Mutating a nanobody against a ribonuclease P protein

The target was the protein component of ribonuclease P from an Acholeplasmataceae bacterium, part of the enzyme that trims the 5′ ends of precursor tRNAs. The site spanned helices, strands and loops, mixing hydrophobic side chains with charged ones. All structures and outcomes described here were computed, and none was verified by experiment.

Target sequence: MNRKYCLKKSKEIEKLIKARRSVGDHYYTVYYEFKEDALPQVAVSVSKKIKTAVAKNYEKRVIREILRPVLSLLAGTKVLVVAKQAAREIRFAEKKERLLKLIKRINKEKK

Starting nanobody: QVQLAESGGGLVQAGGSLRLSCAASGRTDSIYAMGWFRQAPGKERDFVAGIIIGNGATYYADSVKGRFTITRDNYKNTLYLQMDSLKPEDTAVYYCKGIDPWNEENEFGSVWGQGTLVTVSS

Predicted complex (target, then binder):
Amino acid sequence: MNRKYCLKKSKEIEKLIKARRSVGDHYYTVYYEFKEDALPQVAVSVSKKIKTAVAKNYEKRVIREILRPVLSLLAGTKVLVVAKQAAREIRFAEKKERLLKLIKRINKEKK
Amino acid sequence: QVQLAESGGGLVQAGGSLRLSCAASGRTDSIYAMGWFRQAPGKERDFVAGIIIGNGATYYADSVKGRFTITRDNYKNTLYLQMDSLKPEDTAVYYCKGIDPWNEENEFGSVWGQGTLVTVSS
């Protein structure tokens, strides 16, 4: 398979990471990019250390549910949220607190 | 998965009105946001209007503010674009877009309809 065919997916992720715009803590890293259209775009990923499909899907679902009420704060923003292994060790309320703090830091830079 | 189907396009005279519909089917409760984009011949696809599903916040491109209104029927899972005071420069294929994070083909969760043609004659 030609590397050119695979570049469409890696191009979006590579561009986002290359922008060197990220916020994070011990539990999550959020890469972000500002864009002209108003729709928020959110991709969710997990650390490679999270091995099982059940654990991966749970952490992804949690991130989506935390972000859903605050998507207007991400208007005009494309983000990639990555859950780290440590996120598995804290309860939903703390996951929510940590993620919302990171989202507010991103929103503070919008203008 | 989520599927989007646009309808309501057609031929209309300048100054006229048209209402576009976008029916969402499948795993629609995973959609966070929806919007309308348009592509005129030989041009790139441009943002027209958007809505955040959770709180209903709406956004419009400057070129359509005051003339177009985006709404959503939560009961029917249908997105609408009411287009008033149409101009020839509004002629384009109009696309519905949804943000669905469960889309396996796109890590950023975009899903598109197939488009509906709007032609505004002078």

Numbering runs sequentially along each chain and follows no antibody scheme. At the start, the binder's CDR1 lay against target R68 and L71, while CDR2 and framework residues F37 and F47 covered the target loop from D37 to P40. CDR3 reached target R64 and set F108 among target E12, I13, L16, Q41, V42, A43 and K78. Every mutation below was made in the binder, on the running best, which was initially this starting design.

1. Adding A33W/I52T/E107L to the binder was predicted to make binding far weaker. Binder A33 and I52 had rested on target P40, and E107 on target I13. The candidate had no reliable pose, so its contacts could not be read. Tryptophan may have crowded P40 while threonine offered it less hydrophobic surface, but no single mutation could be blamed.

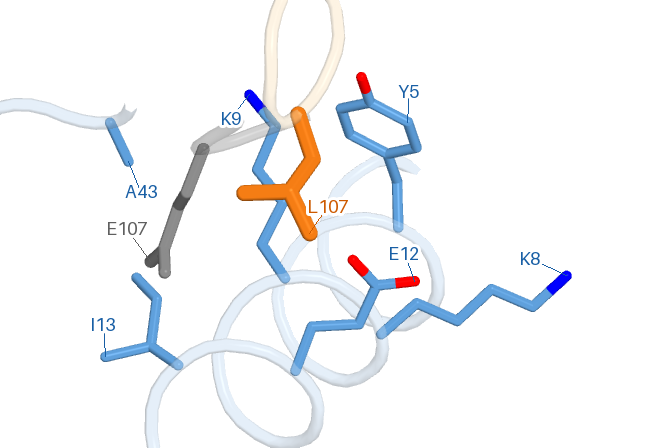
E107L near target E12 and I13, with the old side chain in gray, the new one in orange and target residues in blue. Only one of the repeated predictions is pictured each time, with dashes for its possible hydrogen bonds; the text goes by what most predictions agree on, which may be fewer bonds.

2. With F108P, computed affinity for the target fell sharply, and the binder could not be placed with confidence. This lone mutation removed the ring that had nestled between the target's helix at I13 and its strand at V42. Proline is much shorter, restricts the backbone and has no amide hydrogen to donate, any of which could have mattered.

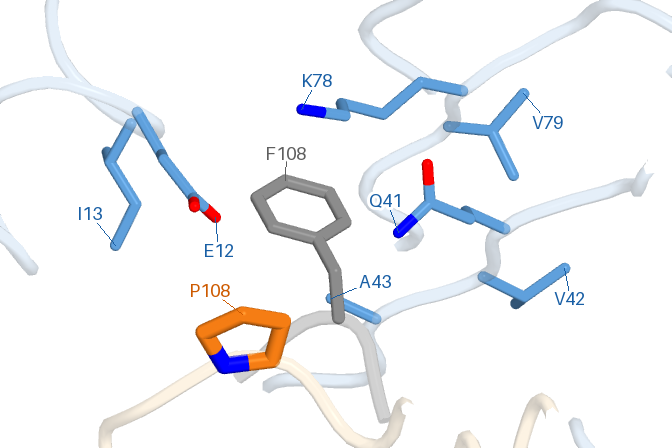
F108P overlaid on the earlier pose, near target I13, Q41, V42 and A43.

3. Introducing G50K/W102S/E107L was expected to lower binding greatly. Binder G50 had only grazed target L39, W102 had brushed target R61 and R64, and E107 had leaned on target I13. No dependable pose emerged. A long, charged lysine plausibly fitted badly beside the leucine, although the other mutations may have contributed.

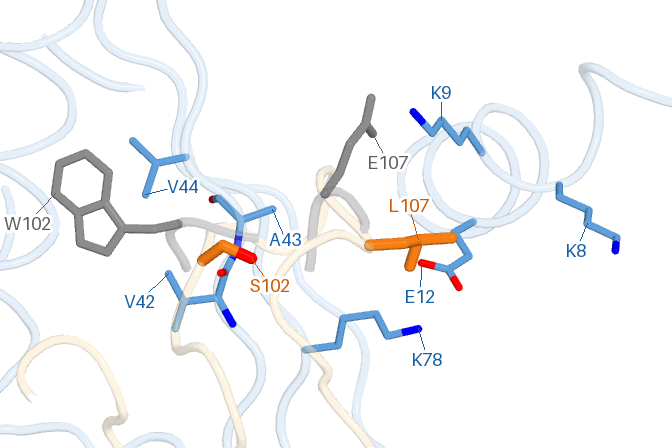
W102S and E107L overlaid on the earlier pose, with target K8, K9, E12 and V42.

4. Were the binder to take on Y32F/G50L/F108L, the predicted result would be a large loss of binding. Binder Y32 had touched target L71, G50 had sat at the edge of target L39, and F108 had filled its broad patch. The new placement was uncertain. Leucine may have been too bulky at 50 or a poor substitute for the flat ring at 108.

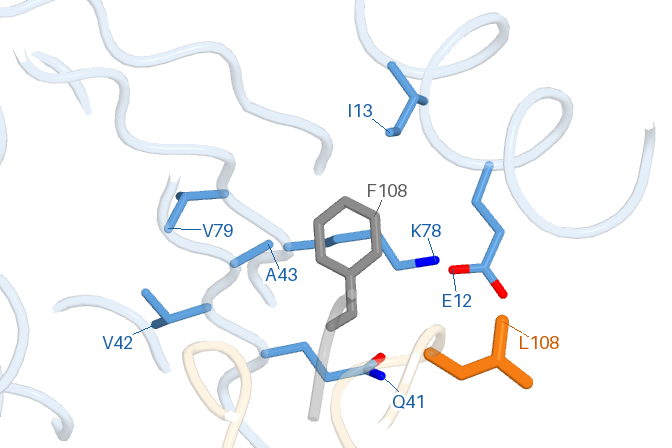
F108L overlaid on the earlier pose, near target I13, V42, A43 and K78.

5. Adding S30I/G35Y was predicted to weaken binding severely, leaving no trustworthy pose. Binder S30 and G35 had made only glancing contact with target R68 and L39, respectively. Light contact need not mean spare room: G35 lies in a strand of the nanobody, where a tyrosine could have jostled its neighbors.

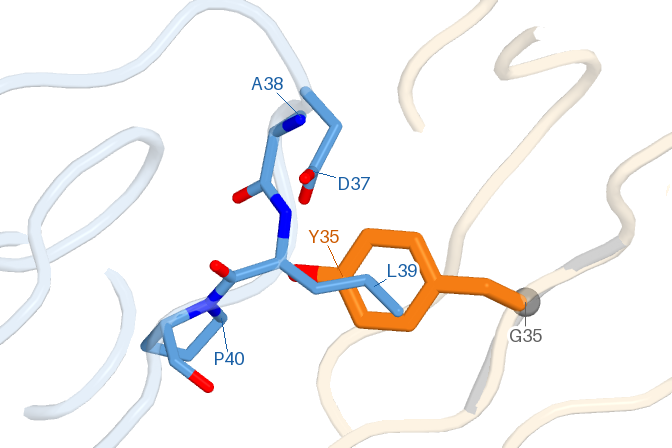
G35Y overlaid on the earlier pose, beside target D37, A38, L39 and P40.

6. With Y32F/N55D, modelled affinity rose substantially, and this candidate became the running best. In CDR1, F32 kept tyrosine's contact with target L71 and also lay against target R64 and R68, whose long side chains suit an aromatic face. In CDR2, D55 formed a hydrogen bond to target S72, which asparagine had hardly reached. Either mutation could have driven the gain, which came even though binder I99 left target L39 and binder K97 approached the similarly charged target K35.

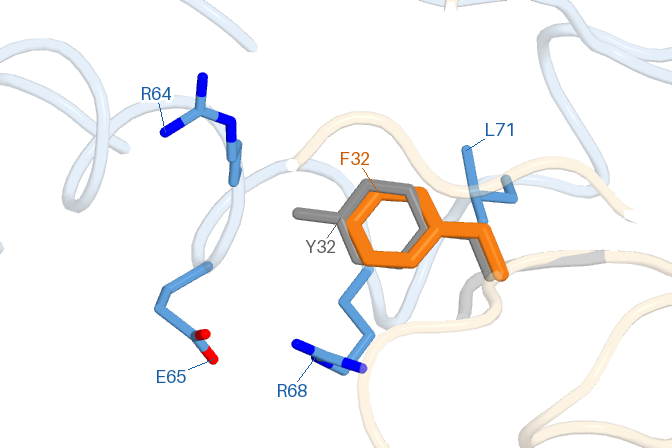
Y32F beside target R64, E65, R68 and L71.

7. Introducing I31V/F32V/G50V was expected to reduce binding markedly. Binder V32 held only target L71, giving up both arginines, and V31 lost the faint contact of I31 with target R68. The backbone hydrogen bond between binder D29 and R68 also disappeared. Binder V50 gained contact with target A38 and L39, and binder I99 returned to L39, but these additions apparently did not compensate.

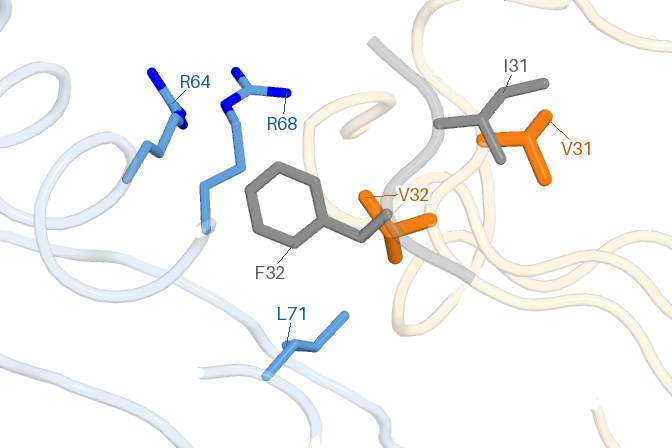
F32V and I31V near target R64, R68 and L71.

8. Were the binder to take on F32T/I53T, predicted binding would be about the same, so the running best stood. Like valine, binder T32 touched only target L71, and position 53 had no lasting target contact before or after. Binder I99 regained target L39, while binder P101 lost its packing on target R64 and binder E104 its salt bridge to target K60. The contacts did not explain this tolerance, but the ring at 32 was evidently dispensable here.

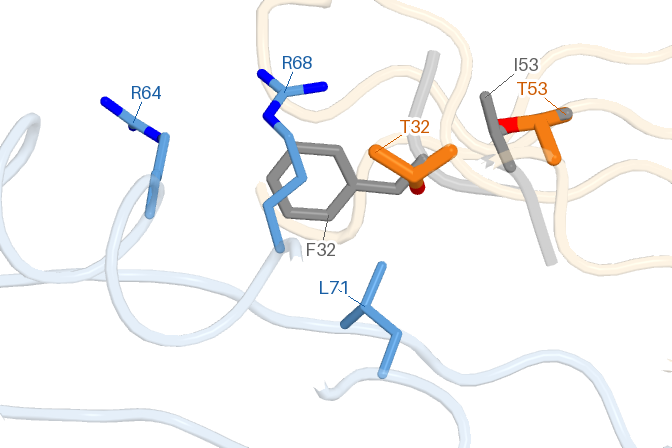
F32T and I53T, with target R64, R68 and L71.

9. Adding E105N/F108K was predicted to make binding weaker, and the binder moved to a different pose. Binder E105 had rested on target Y5, whereas N105 found no stable partner. K108 left the patch that phenylalanine had occupied and made a backbone hydrogen bond to target S22. A positive charge probably suited neither the hydrophobic part of that patch nor target K78.

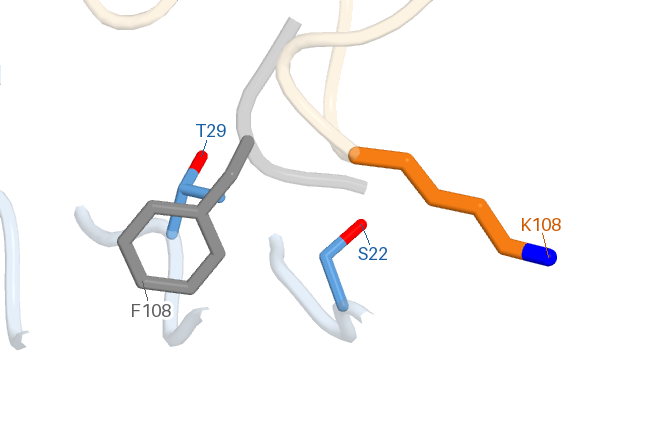
F108K near target S22 and T29, with the old binder overlaid on the new pose.

10. With D55G/F108N, computed affinity dropped steeply and the pose became unreliable. Glycine removed the binder side chain that had hydrogen bonded to target S72. Asparagine put a small polar group where the ring had covered target L16, V42 and A43. Both losses were plausible causes.

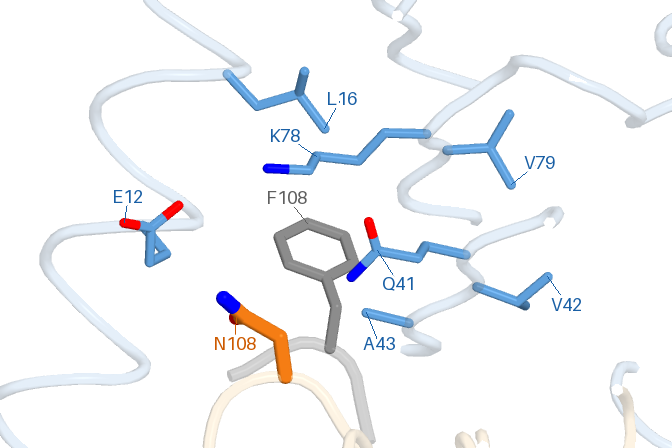
F108N overlaid on the earlier pose, near target L16, Q41, V42 and A43.

11. Introducing I52N/K97W/E104D was expected to lower binding drastically, and no convincing placement was found. Binder I52 had contacted target P40 and L71, a nonpolar surface ill suited to asparagine. Binder E104 had formed salt bridges with target K60 and R64, which the shorter aspartate might have struggled to reach. Tryptophan at 97 removed the positive charge near target K35 but added considerable bulk.

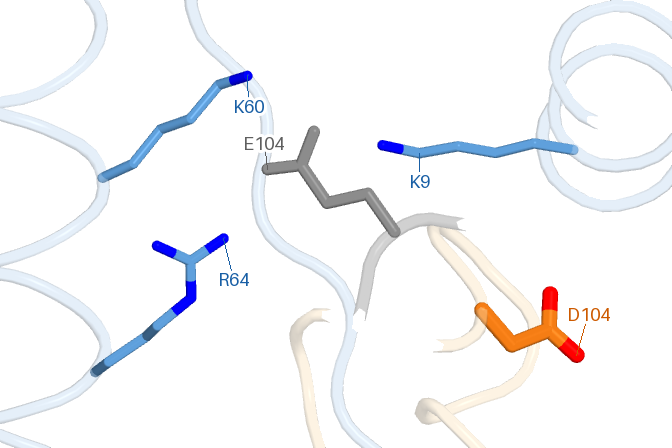
E104D overlaid on the earlier pose, near target K9, K60 and R64.

12. Were the binder to take on G35F/E107Y/F108Q, the modelled result would be much poorer binding, without a well-defined pose. Binder E107 had pressed against target E12, so tyrosine removed a pairing of like charges. Any benefit was probably outweighed by a ring replacing G35 near target L39, by polar glutamine replacing F108 over target V42, or by both.

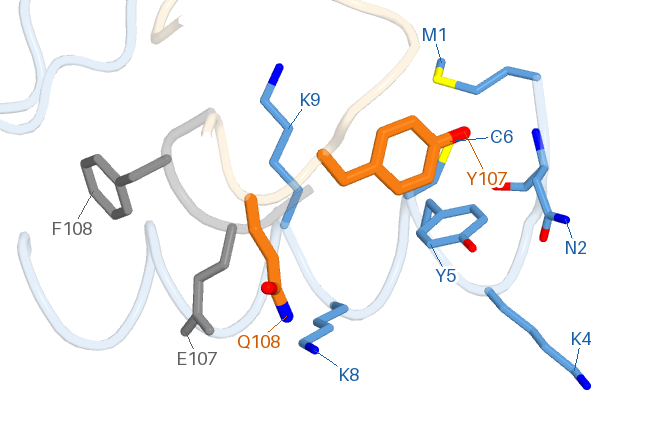
F108Q and E107Y overlaid on the earlier pose, with target K4, Y5, K8 and K9.

13. Adding Y59P was predicted to weaken binding. In CDR2, tyrosine had spanned target A38 and A75, but proline reached only A38. Farther off, binder D29 lost its hydrogen bond to target R68 and binder F32 left target R64. Binder I99 regained target L39 and K97 moved away from target K35, without rescuing the candidate. The lost reach, or proline's strain on a strand, likely explained the decline.

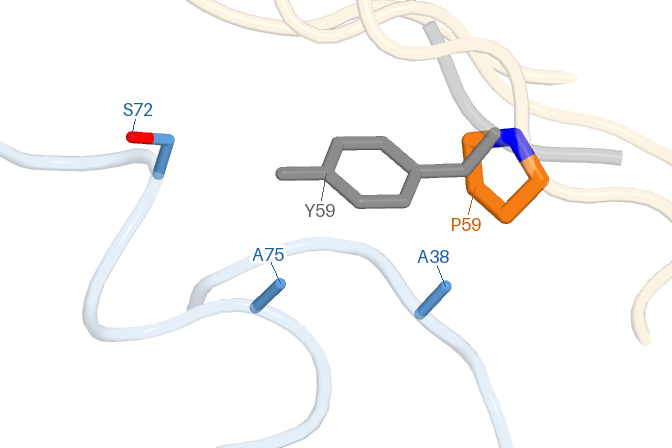
Y59P near target A38, S72 and A75.

14. With I53T alone, expected affinity stayed essentially level, and the running best was retained. Neither side chain at this CDR2 position had steady target contact, and the only addition was binder F108 touching target I13. This suggested that F32T had also been roughly neutral in candidate 8, with no compensation from position 53.

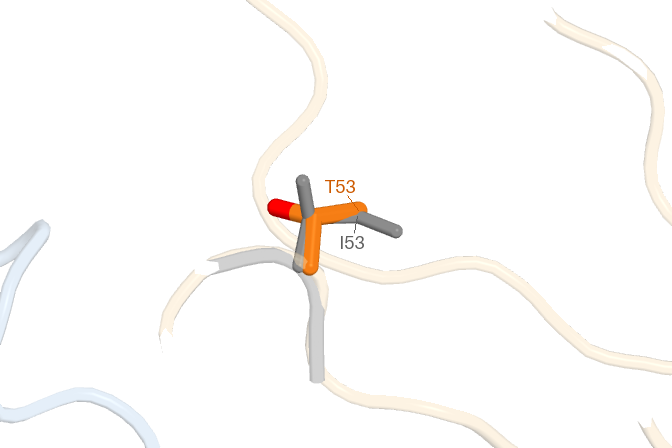
I53T, with no target residue close enough to be drawn.

15. Introducing I99V/N106S/F108Y was predicted to lower binding greatly. Binder I99 had rested on target Q41, N106 had skimmed target Y5, and F108 had occupied its usual patch. The mutations looked conservative, shortening side chains at 99 and 106 and adding a hydroxyl at 108, yet no credible pose remained to show which had done the harm.

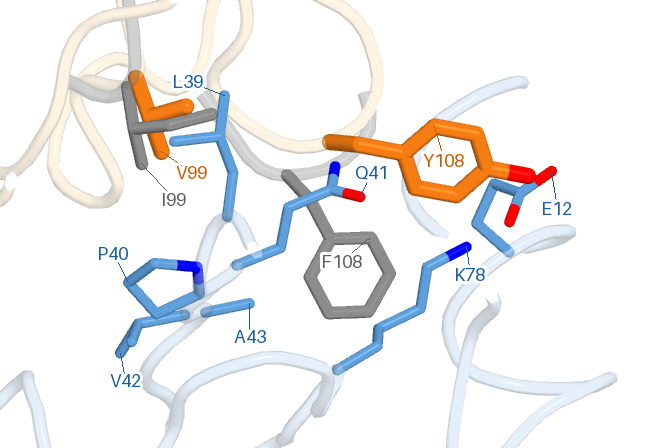
F108Y and I99V overlaid on the earlier pose, near target L39, Q41, V42 and K78.

16. Were the binder to take on F32L/I51F/D55S, the computed result would be a major loss of binding. Binder L32 kept target R68 and L71 but lost R64, as did binder P101, both its packing and its backbone hydrogen bond. Binder S55 did not maintain the bond to target S72, and position 51 still only brushed target L39. Since threonine had been tolerated at 32, the changes at 51 and 55 were reasonable suspects.

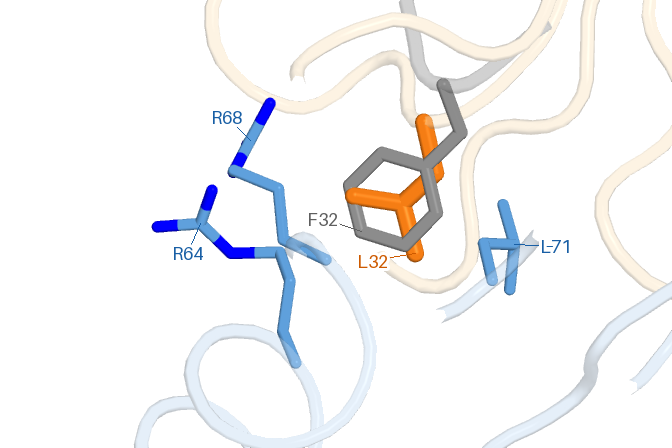
F32L beside target R64, R68 and L71.

17. Adding I52F was predicted to make binding tighter, and this candidate became the running best. Isoleucine had touched target P40 and L71, and phenylalanine kept both while extending to S72 and A75. Binder F32 also gained target L67, and I99 shifted from target Q41 to L39. Binder A33 lost target P40, and binder S110 lost its hydrogen bond to Q41. The larger ring probably paid for these losses by filling a mostly hydrophobic surface more completely.

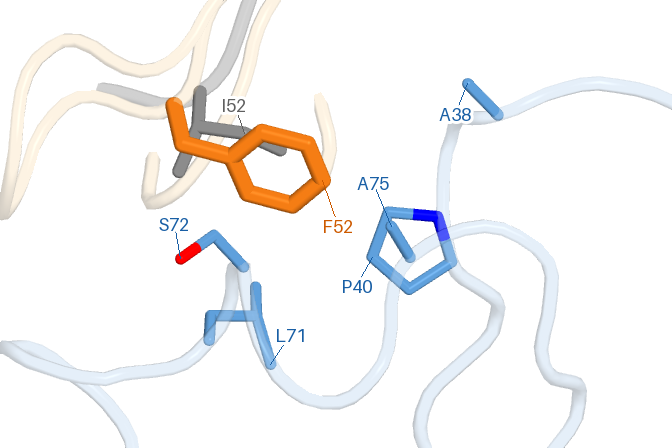
I52F among target P40, L71, S72 and A75.

18. With D29F/W102Y/F108Y, modelled affinity increased, giving a new running best. Binder F29 preserved the backbone hydrogen bond to target R68. Binder Y102 lay on target R64, as tryptophan had, and added a hydrogen bond to target E65. Binder Y108 kept the ring's contacts except target E12 and gained a backbone-to-backbone hydrogen bond with target V42, while binder F32 lost target L67. The new bonds may have helped, though no mutation was isolated. Tyrosine at 108 was workable here, so candidate 15 may have suffered from its other mutations or its different background.

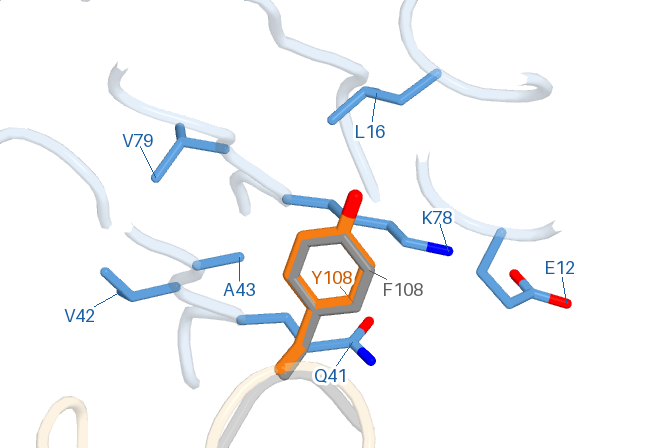
F108Y among target L16, Q41, V42, A43 and K78.

Candidate 18 was the overall best, carrying D29F/Y32F/I52F/N55D/W102Y/F108Y. It had a confidently modelled interface and was predicted to bind far better than the starting design.

Final nanobody: QVQLAESGGGLVQAGGSLRLSCAASGRTFSIFAMGWFRQAPGKERDFVAGIFIGDGATYYADSVKGRFTITRDNYKNTLYLQMDSLKPEDTAVYYCKGIDPYNEENEYGSVWGQGTLVTVSS

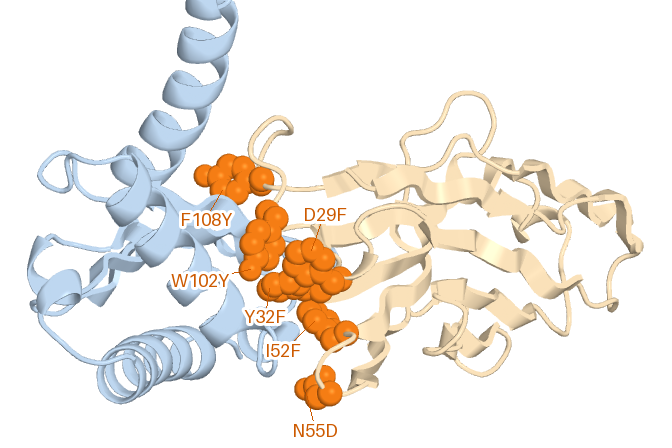
The final complex, with the target in pale blue, the binder in pale orange and side chains that differ from the start as orange spheres.

For this target, the predictions favored aromatic side chains on its nonpolar patches: phenylalanine or tyrosine at binder 108 over target L16 and Q41 to A43, phenylalanine at 52 between target P40 and L71, and tyrosine at 59 across target A38 and A75. Binder F37, F47 and I99 completed the cover of the target's D37 to P40 loop. Phenylalanine at 32 lay well against target R64, R68 and L71, although threonine was tolerated.

The favored design also paired binder D55 with target S72, Y102 with target E65, and E104 with target K60 and R64, while binder positions 29 and 101 made backbone hydrogen bonds to the target's arginines.

The predictions disfavored proline at binder 59 or 108. With less certainty, because the mutations came in groups, they also argued against nonaromatic residues at 108, small polar residues at 52, losing the aspartate at 55, and enlarging the glycines at 35 and 50.